# Fitting a nanobody to a flavin-dependent oxidoreductase

A phenylalanine in a loop is the only aromatic residue at this binding site, where its neighbours include lysines, arginines and a proline. The target is an LLM class flavin-dependent oxidoreductase from Actinomycetes, and the binder is a nanobody.

Target sequence: MRTGIVVTARPGVEELAVLAEELGFSSFWVYDTPMVNGDPFISLGLCAKATSRIKLGIGVTSPALRSSPAAAAAVASLNAIAPGRVICGIGTGNTARRTLGMLPTKMAELEAFTASMQDLTAGRETGYTEGDLARTIKFLHVGPYVNVTDPVEFVVAAFGAKAARIAGRRGAGVISFGLLAPEAWTAFDAARREAAREAGRPRRPSPT

Starting nanobody: EVQLVESGGGLVQAGGSLRLSCVASGIGISDDDLAWYRQPPGNERDWVATILKTSTLYADSVKGRFTVSRDNAKNTLYLQMNSLEPEDTATYYCWDDDYEIWGQGTLVTVSS

A model of the two together, with the target as the first chain:
Amino acid sequence: MRTGIVVTARPGVEELAVLAEELGFSSFWVYDTPMVNGDPFISLGLCAKATSRIKLGIGVTSPALRSSPAAAAAVASLNAIAPGRVICGIGTGNTARRTLGMLPTKMAELEAFTASMQDLTAGRETGYTEGDLARTIKFLHVGPYVNVTDPVEFVVAAFGAKAARIAGRRGAGVISFGLLAPEAWTAFDAARREAAREAGRPRRPSPT
Amino acid sequence: EVQLVESGGGLVQAGGSLRLSCVASGIGISDDDLAWYRQPPGNERDWVATILKTSTLYADSVKGRFTVSRDNAKNTLYLQMNSLEPEDTATYYCWDDDYEIWGQGTLVTVSS
Repeated sequence: MRTGIVVTARPGVEELAVLAEELGFSSFWVYDTPMVNGDPFISLGLCAKATSRIKLGIGVTSPALRSSPAAAAAVASLNAIAPGRVICGIGTGNTARRTLGMLPTKMAELEAFTASMQDLTAGRETGYTEGDLARTIKFLHVGPYVNVTDPVEFVVAAFGAKAARIAGRRGAGVISFGLLAPEAWTAFDAARREAAREAGRPRRPSPT
Repeated sequence: EVQLVESGGGLVQAGGSLRLSCVASGIGISDDDLAWYRQPPGNERDWVATILKTSTLYADSVKGRFTVSRDNAKNTLYLQMNSLEPEDTATYYCWDDDYEIWGQGTLVTVSS
């Protein structure tokens, strides 16, 4: 059974990632919400260093937040620290953008971003457009700097059929951030208390 | 500002007809995948109809009674509702699947 937990980016989050790994969660995710929380890639870097098996996810980044070369650099760098354990979640972020009165991201932009990310993190060339200019780009130095050899898993946050079809066309998974985090949080904390009891420690109330 | 605005709702007798409109502003909706949903009082939002570039799809409960269409020149999505039944009472929302955005809704009340 695959189980995951989603948390906000902050210092100390790697302690939760270690606990999630010890409790047998399959994945541990950090939101990409600049201006609200910390940077998810810094947080995930700490998690990657502190853990050895659990999958580590960005839940989610978007073309509205980062350019594909910048996002690919972060993801490939994380994959160098945690080889083959990276899951890259991608979405539009359009709910938040509408609330702020910003122009929305269209599904064609989401698909192009996903395709570019998949190419770059696999060490391939990709097309990249900036304004009116289109160029072919790739990582220039791989070796000790980034990992483009171990695969990165991609998932698309889908709220409608078109986003789900993009995931199918790109060979990516589909993810919805429902109530899983609260329920997973409760199970996570209960198992943490159980582990403390088995080690002969006094039971401590979990924070809520 | 980017928005979808529904209109044309109201009170209608069973057996009657209404035409709903959804006007987009700040974006163009030509060739977008567009849909109508409805939320009956106290219930979850249900799919009604979808218009794709070359085809239309309908929920079984509305087939033969409702017709979805669009006018690209007016940047508008329509829902023609005929042979209305009290079970059609709901707030009707338009949805643009290319941008994943909702309209604000228009209330349809069908009295017996």

All structures and outcomes here are computed, so they are plausible predictions that no experiment has checked. Residues are numbered sequentially along each chain, without an antibody numbering scheme.

At the start, the nanobody's third binding loop, CDR3, touches both the target loop around Pro104 and the stretch from Phe159 to Lys162, while CDR1 reaches Pro104, Lys106 and Lys162. Each step mutates the running best and is compared with it.

## CDR3 beside the target's Pro104 loop

What happens when p.Ile101Trp puts a large aromatic side chain in CDR3? Predicted affinity increases, and the mutation is carried forward. Ile101 rests only against target Arg98, whereas Trp101 also reaches Asn94 and Pro104. Its broad ring probably covers surface that isoleucine cannot span.

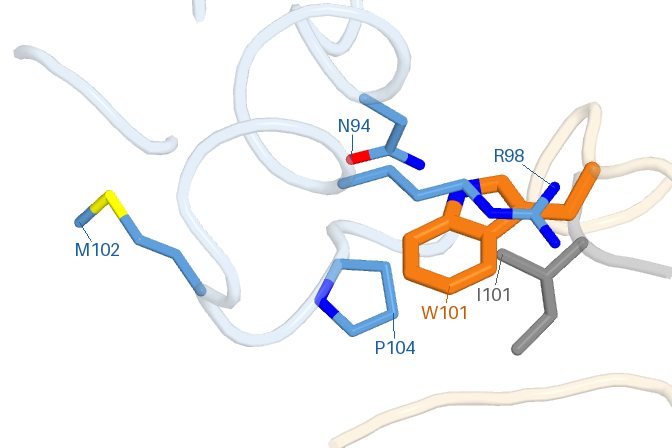
The p.Ile101Trp mutation, with the old side chain in gray, the new in orange, and target Asn94, Arg98, Met102 and Pro104 in blue. The close-ups each come from a single predicted structure, whose polar contacts are dashed; a bond that most other predictions lack is treated as absent in the text.

How does the design respond to p.Tyr99Phe, which removes a hydroxyl from CDR3? It is a poorer predicted binder. Tyr99 lies against target Pro104, Thr105 and Lys106, and its backbone hydrogen-bonds to Asn94. The variant cannot be placed reliably, and since phenylalanine could in principle keep those contacts, they do not explain the loss.

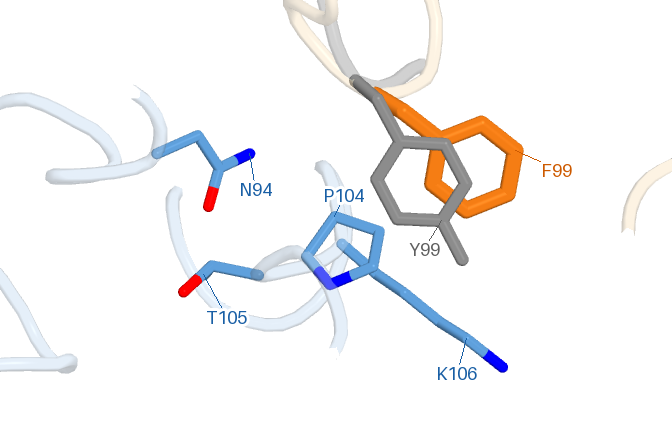
The p.Tyr99Phe mutation beside target Asn94, Pro104, Thr105 and Lys106.

What about p.Gly28Asn in CDR1 together with p.Tyr99Asp? The pair is strongly disfavored by the calculation, and no dependable complex emerges. Gly28 only grazes target Lys106 in the running best. Aspartate at 99 might seem to suit that lysine, but it gives up the nonpolar surface that tyrosine lays against Pro104. Either mutation could be responsible.

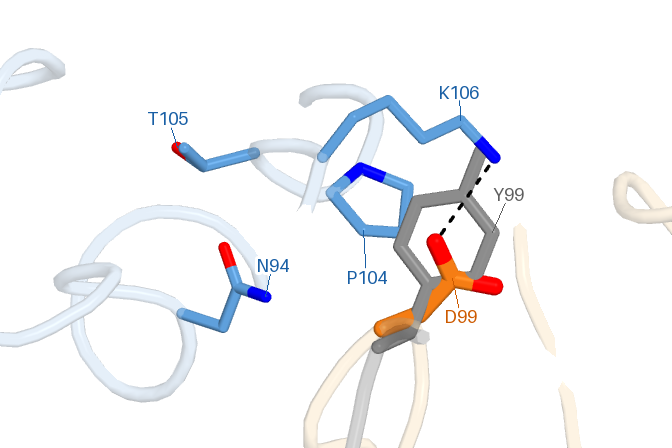
The p.Tyr99Asp mutation with target Asn94, Pro104, Thr105 and Lys106.

What does a smaller ring do in CDR3, as in p.Trp101Phe? Predicted binding is greatly reduced, and the nanobody's placement becomes uncertain. Phenylalanine may be too small to bridge target Asn94, Arg98 and Pro104 as tryptophan does, so aromatic character alone seems insufficient.

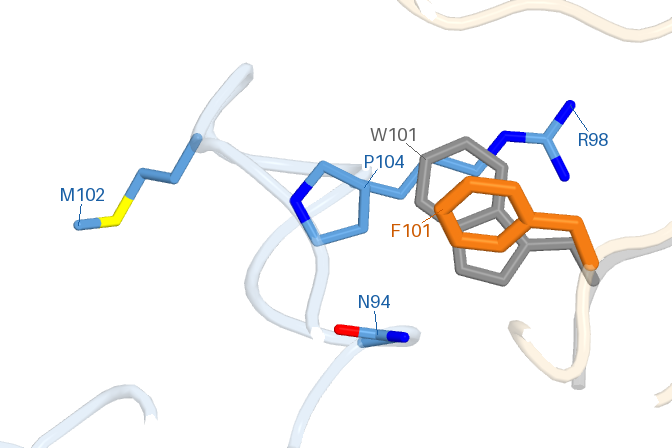
The p.Trp101Phe mutation among target Asn94, Arg98, Met102 and Pro104.

## Around the target's lysines

How do p.Asp33Asn in CDR1 and p.Asp97Arg in CDR3 fare together? Predicted affinity decreases sharply. In the running best, Asp33 forms salt bridges with target Lys162 and Arg165, while Asp97 sits against Gly160 and Lys162 and hydrogen-bonds to the latter's backbone. The variant has no trustworthy structure, but removing acids and adding arginine beside a positively charged helix plausibly turns attraction into repulsion. The two effects cannot be separated.

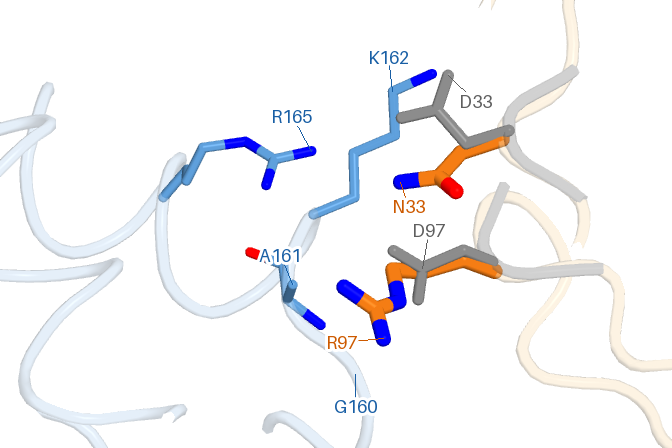
The p.Asp33Asn and p.Asp97Arg variant laid onto the earlier design's pose, near target Gly160, Ala161, Lys162 and Arg165.

What follows when p.Tyr99Arg brings a long, charged side chain into CDR3? The result is a far poorer predicted binder, with no well-defined binding mode. Arginine would put positive charge where tyrosine touches target Lys106, and it may also fit less well against Pro104.

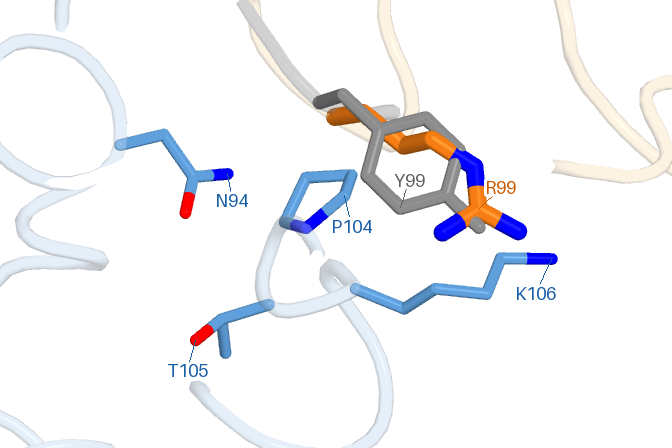
The p.Tyr99Arg mutation beside target Asn94, Pro104, Thr105 and Lys106.

What is the effect of p.Ser30Asn with p.Asp32Ser, both in CDR1? The combination is predicted to be highly deleterious and leaves the complex unresolved. Ser30 has no lasting contact with the target, whereas Asp32 forms a salt bridge with target Lys106. Losing that charge pair is the likelier cause, although neither mutation is tested alone.

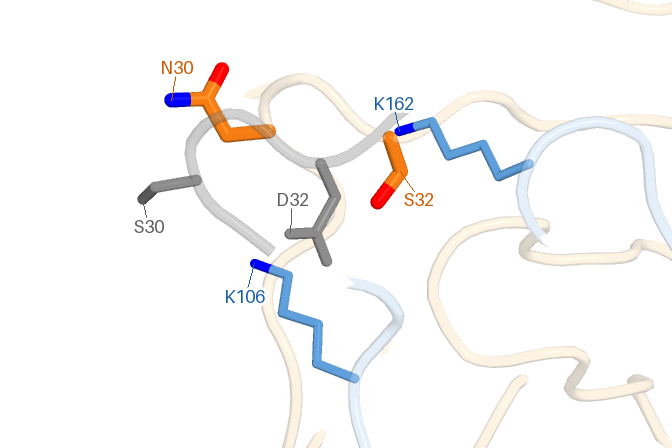
The p.Ser30Asn and p.Asp32Ser mutations with target Lys106 and Lys162.

## The target's Phe159 loop

How does a hydrophobic side chain do at CDR3 position 100, with p.Glu100Ile? Predicted binding is much reduced. Glu100 lies against target Met107 and Phe159 and hydrogen-bonds to the backbone of Phe159 and Gly160. The variant's position is uncertain, but an isoleucine side chain cannot make such bonds. Despite its greasy neighbours, this spot appears to need a partner for exposed backbone groups.

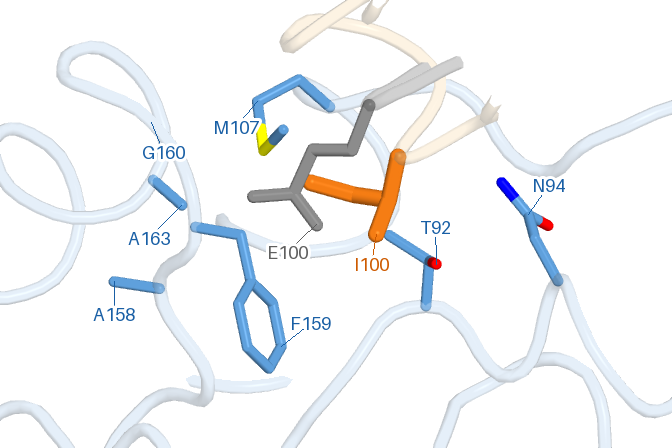
The p.Glu100Ile mutation amid target residues including Met107, Ala158, Phe159 and Gly160.

And if CDR3 takes p.Trp95Ile and p.Glu100Val at once? The calculation strongly disfavors the pair and settles on no reliable arrangement. Valine also lacks glutamate's hydrogen-bonding group, and isoleucine removes the ring that Trp95 sets against target Phe159. Both losses may matter, but this step does not establish the worth of Trp95 itself.

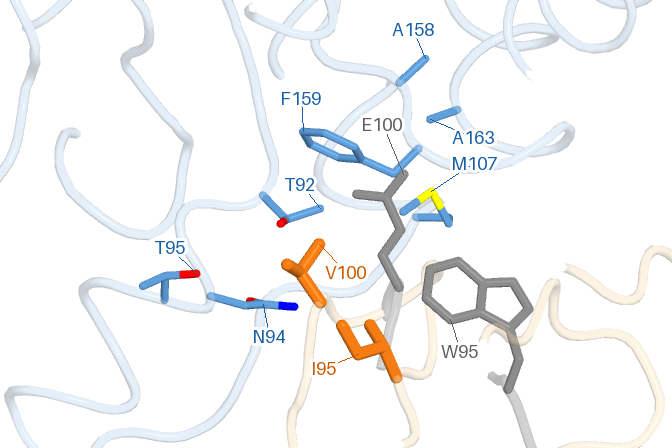
The p.Trp95Ile and p.Glu100Val mutations near target residues including Asn94, Thr95, Met107 and Phe159.

## The target's Pro104 loop and Lys162 helix

What comes of pairing p.Leu52Glu in CDR2 with p.Tyr99Val in CDR3? Predicted binding is improved, and both mutations join the running best. Leu52 has no consistent target contact, while Glu52 forms a salt bridge with target Arg165. Val99 no longer touches Thr105, but keeps the backbone bond to Asn94 and the packing against Pro104 and Lys106.

New hydrogen bonds also appear, from the backbone of binder Gly28 to target Lys106 and from binder Trp101 to the backbone of target Asn94. Compact, uncharged valine may let the loops settle differently, or the added acid may supply the gain. Neither can be credited alone.

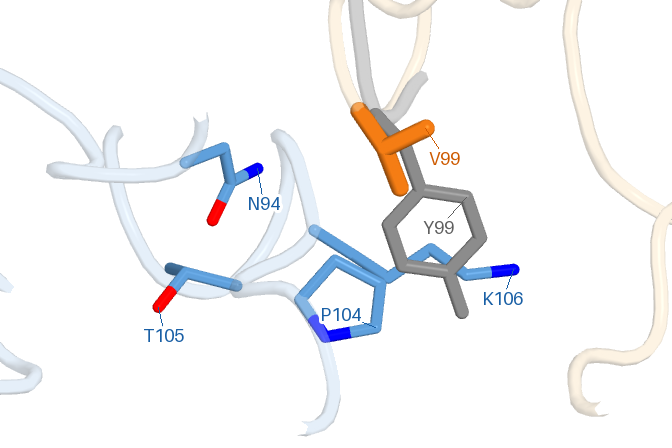
The p.Tyr99Val mutation beside target Asn94, Pro104, Thr105 and Lys106.

Where does p.Asp98Ile, next door in CDR3, take the design? Predicted affinity decreases steeply, and the nanobody has no clear placement. Asp98 touches target Met107 and Lys162, forming a backbone-to-backbone hydrogen bond with the first and a salt bridge with the second. Isoleucine retains the backbone groups, so the missing charge or the branched bulk is the more probable problem.

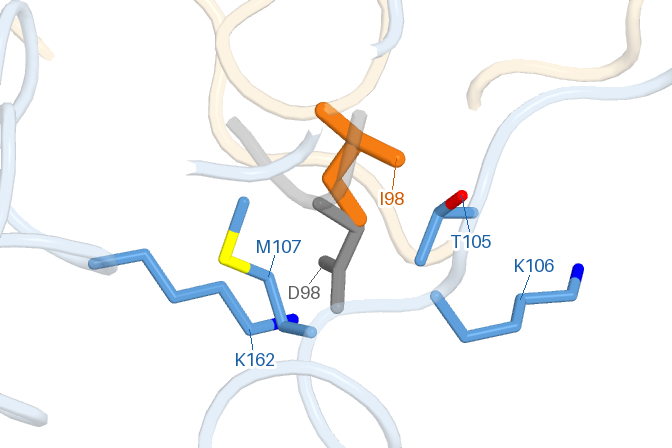
The p.Asp98Ile mutation with target Thr105, Lys106, Met107 and Lys162.

What does p.Ile27Tyr do in CDR1? It is predicted to be beneficial and is kept. Tyr27 rests on target Pro104 just as isoleucine does, and the binder's framework residue Val2 gains a contact with target Gly101. Aromatic rings often stack well on proline, which may explain the gain without any change of partner.

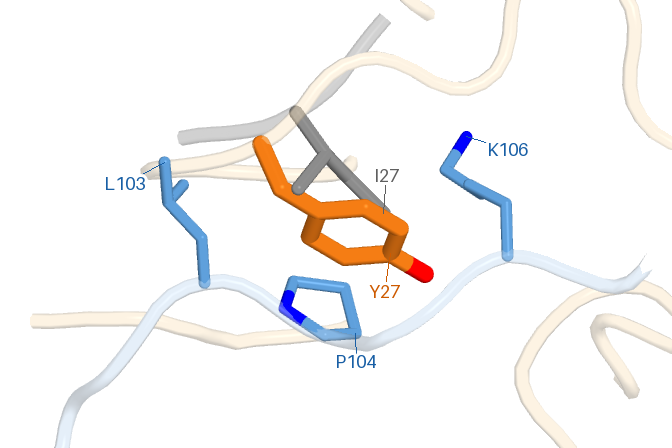
The p.Ile27Tyr mutation near target Leu103, Pro104 and Lys106.

With these neighbours changed, what happens if p.Trp101Ile restores the original CDR3 residue? The design is a poorer predicted binder, so tryptophan stays. Ile101 touches only target Arg98, giving up Pro104 and both the packing and the hydrogen bond at Asn94. Binder Val2 picks up contacts with Arg98 and Pro104, while binder Asp33 loses its salt bridge to Arg165. This again suggests that tryptophan's reach matters, perhaps along with its ring NH.

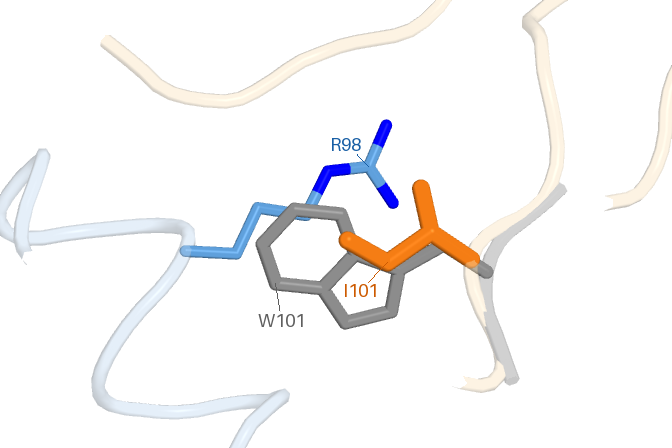
The p.Trp101Ile mutation beside target Arg98, with the old binder laid onto the new pose.

## The target backbone around Gly160

How does the calculation treat p.Gly28Phe in CDR1 with p.Asp97Ser in CDR3? It disfavors them. Phe28 keeps the backbone bond to target Lys106 and adds no new partner. Asp97 hydrogen-bonds to the backbone of target Ala161 and Lys162, whereas Ser97 merely brushes Met107 and Lys162. Binder Asp33 also loses its packing on Lys162 and its salt bridge with Arg165. A carboxylate suits the free NH groups at the start of a helix, so the serine is the likelier culprit, though it is not tested alone.

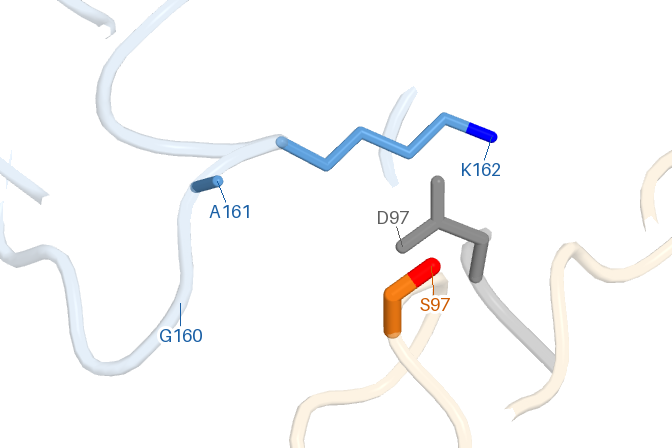
The p.Asp97Ser mutation with target Gly160, Ala161 and Lys162.

What if p.Glu100Gln exchanges a CDR3 acid for its amide? Predicted binding is reduced, and glutamate stays. Gln100 still lies against target Met107 and Phe159 and bonds to the backbone of Phe159 and Gly160, so the contacts do not account for the difference. A charged group may simply accept those hydrogen bonds more strongly.

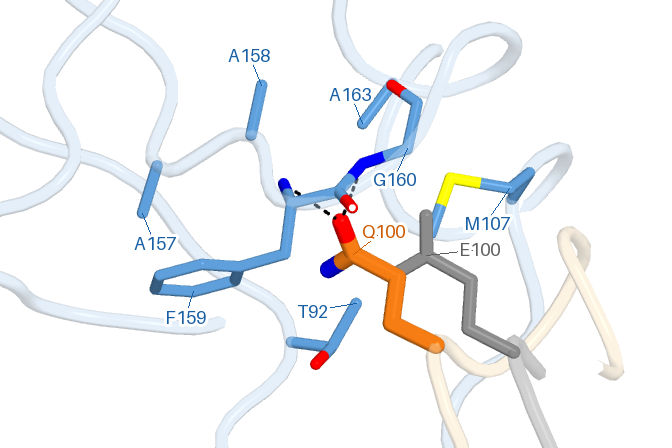
The p.Glu100Gln mutation amid target residues including Met107, Ala158, Phe159 and Gly160.

## What this surface asks of a binder

The overall best design carries p.Ile27Tyr, p.Leu52Glu, p.Tyr99Val and p.Ile101Trp. It is a far better predicted binder than the starting nanobody, and its interface is modelled with confidence.

Final nanobody: EVQLVESGGGLVQAGGSLRLSCVASGYGISDDDLAWYRQPPGNERDWVATIEKTSTLYADSVKGRFTVSRDNAKNTLYLQMNSLEPEDTATYYCWDDDVEWWGQGTLVTVSS

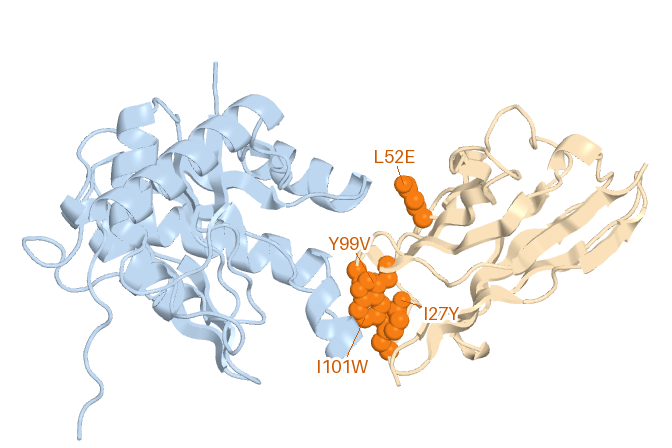
The final complex, with the target in pale blue, the binder in pale orange, and side chains that differ from the start as orange spheres.

The predictions favor acidic binder residues facing the target's positive charges: Asp32 at Lys106, Asp33 at Lys162 and Arg165, and Asp98 at Lys162. They also favor Asp97 and Glu100 against the target backbone from Phe159 to Lys162. The evidence is cleanest for positions 98 and 100, which are mutated singly. Glu52 is less certain, since its salt bridge is not among the final design's contacts.

Around target Pro104, the predictions favor tryptophan at binder position 101 and tyrosine at 27, with valine at 99 supported only in company with Glu52. Binder Trp95 remains against target Phe159. The calculation argues against shrinking Trp101, placing phenylalanine or a charged residue at 99, and neutralizing the interface acids, even by a change as mild as glutamate to glutamine.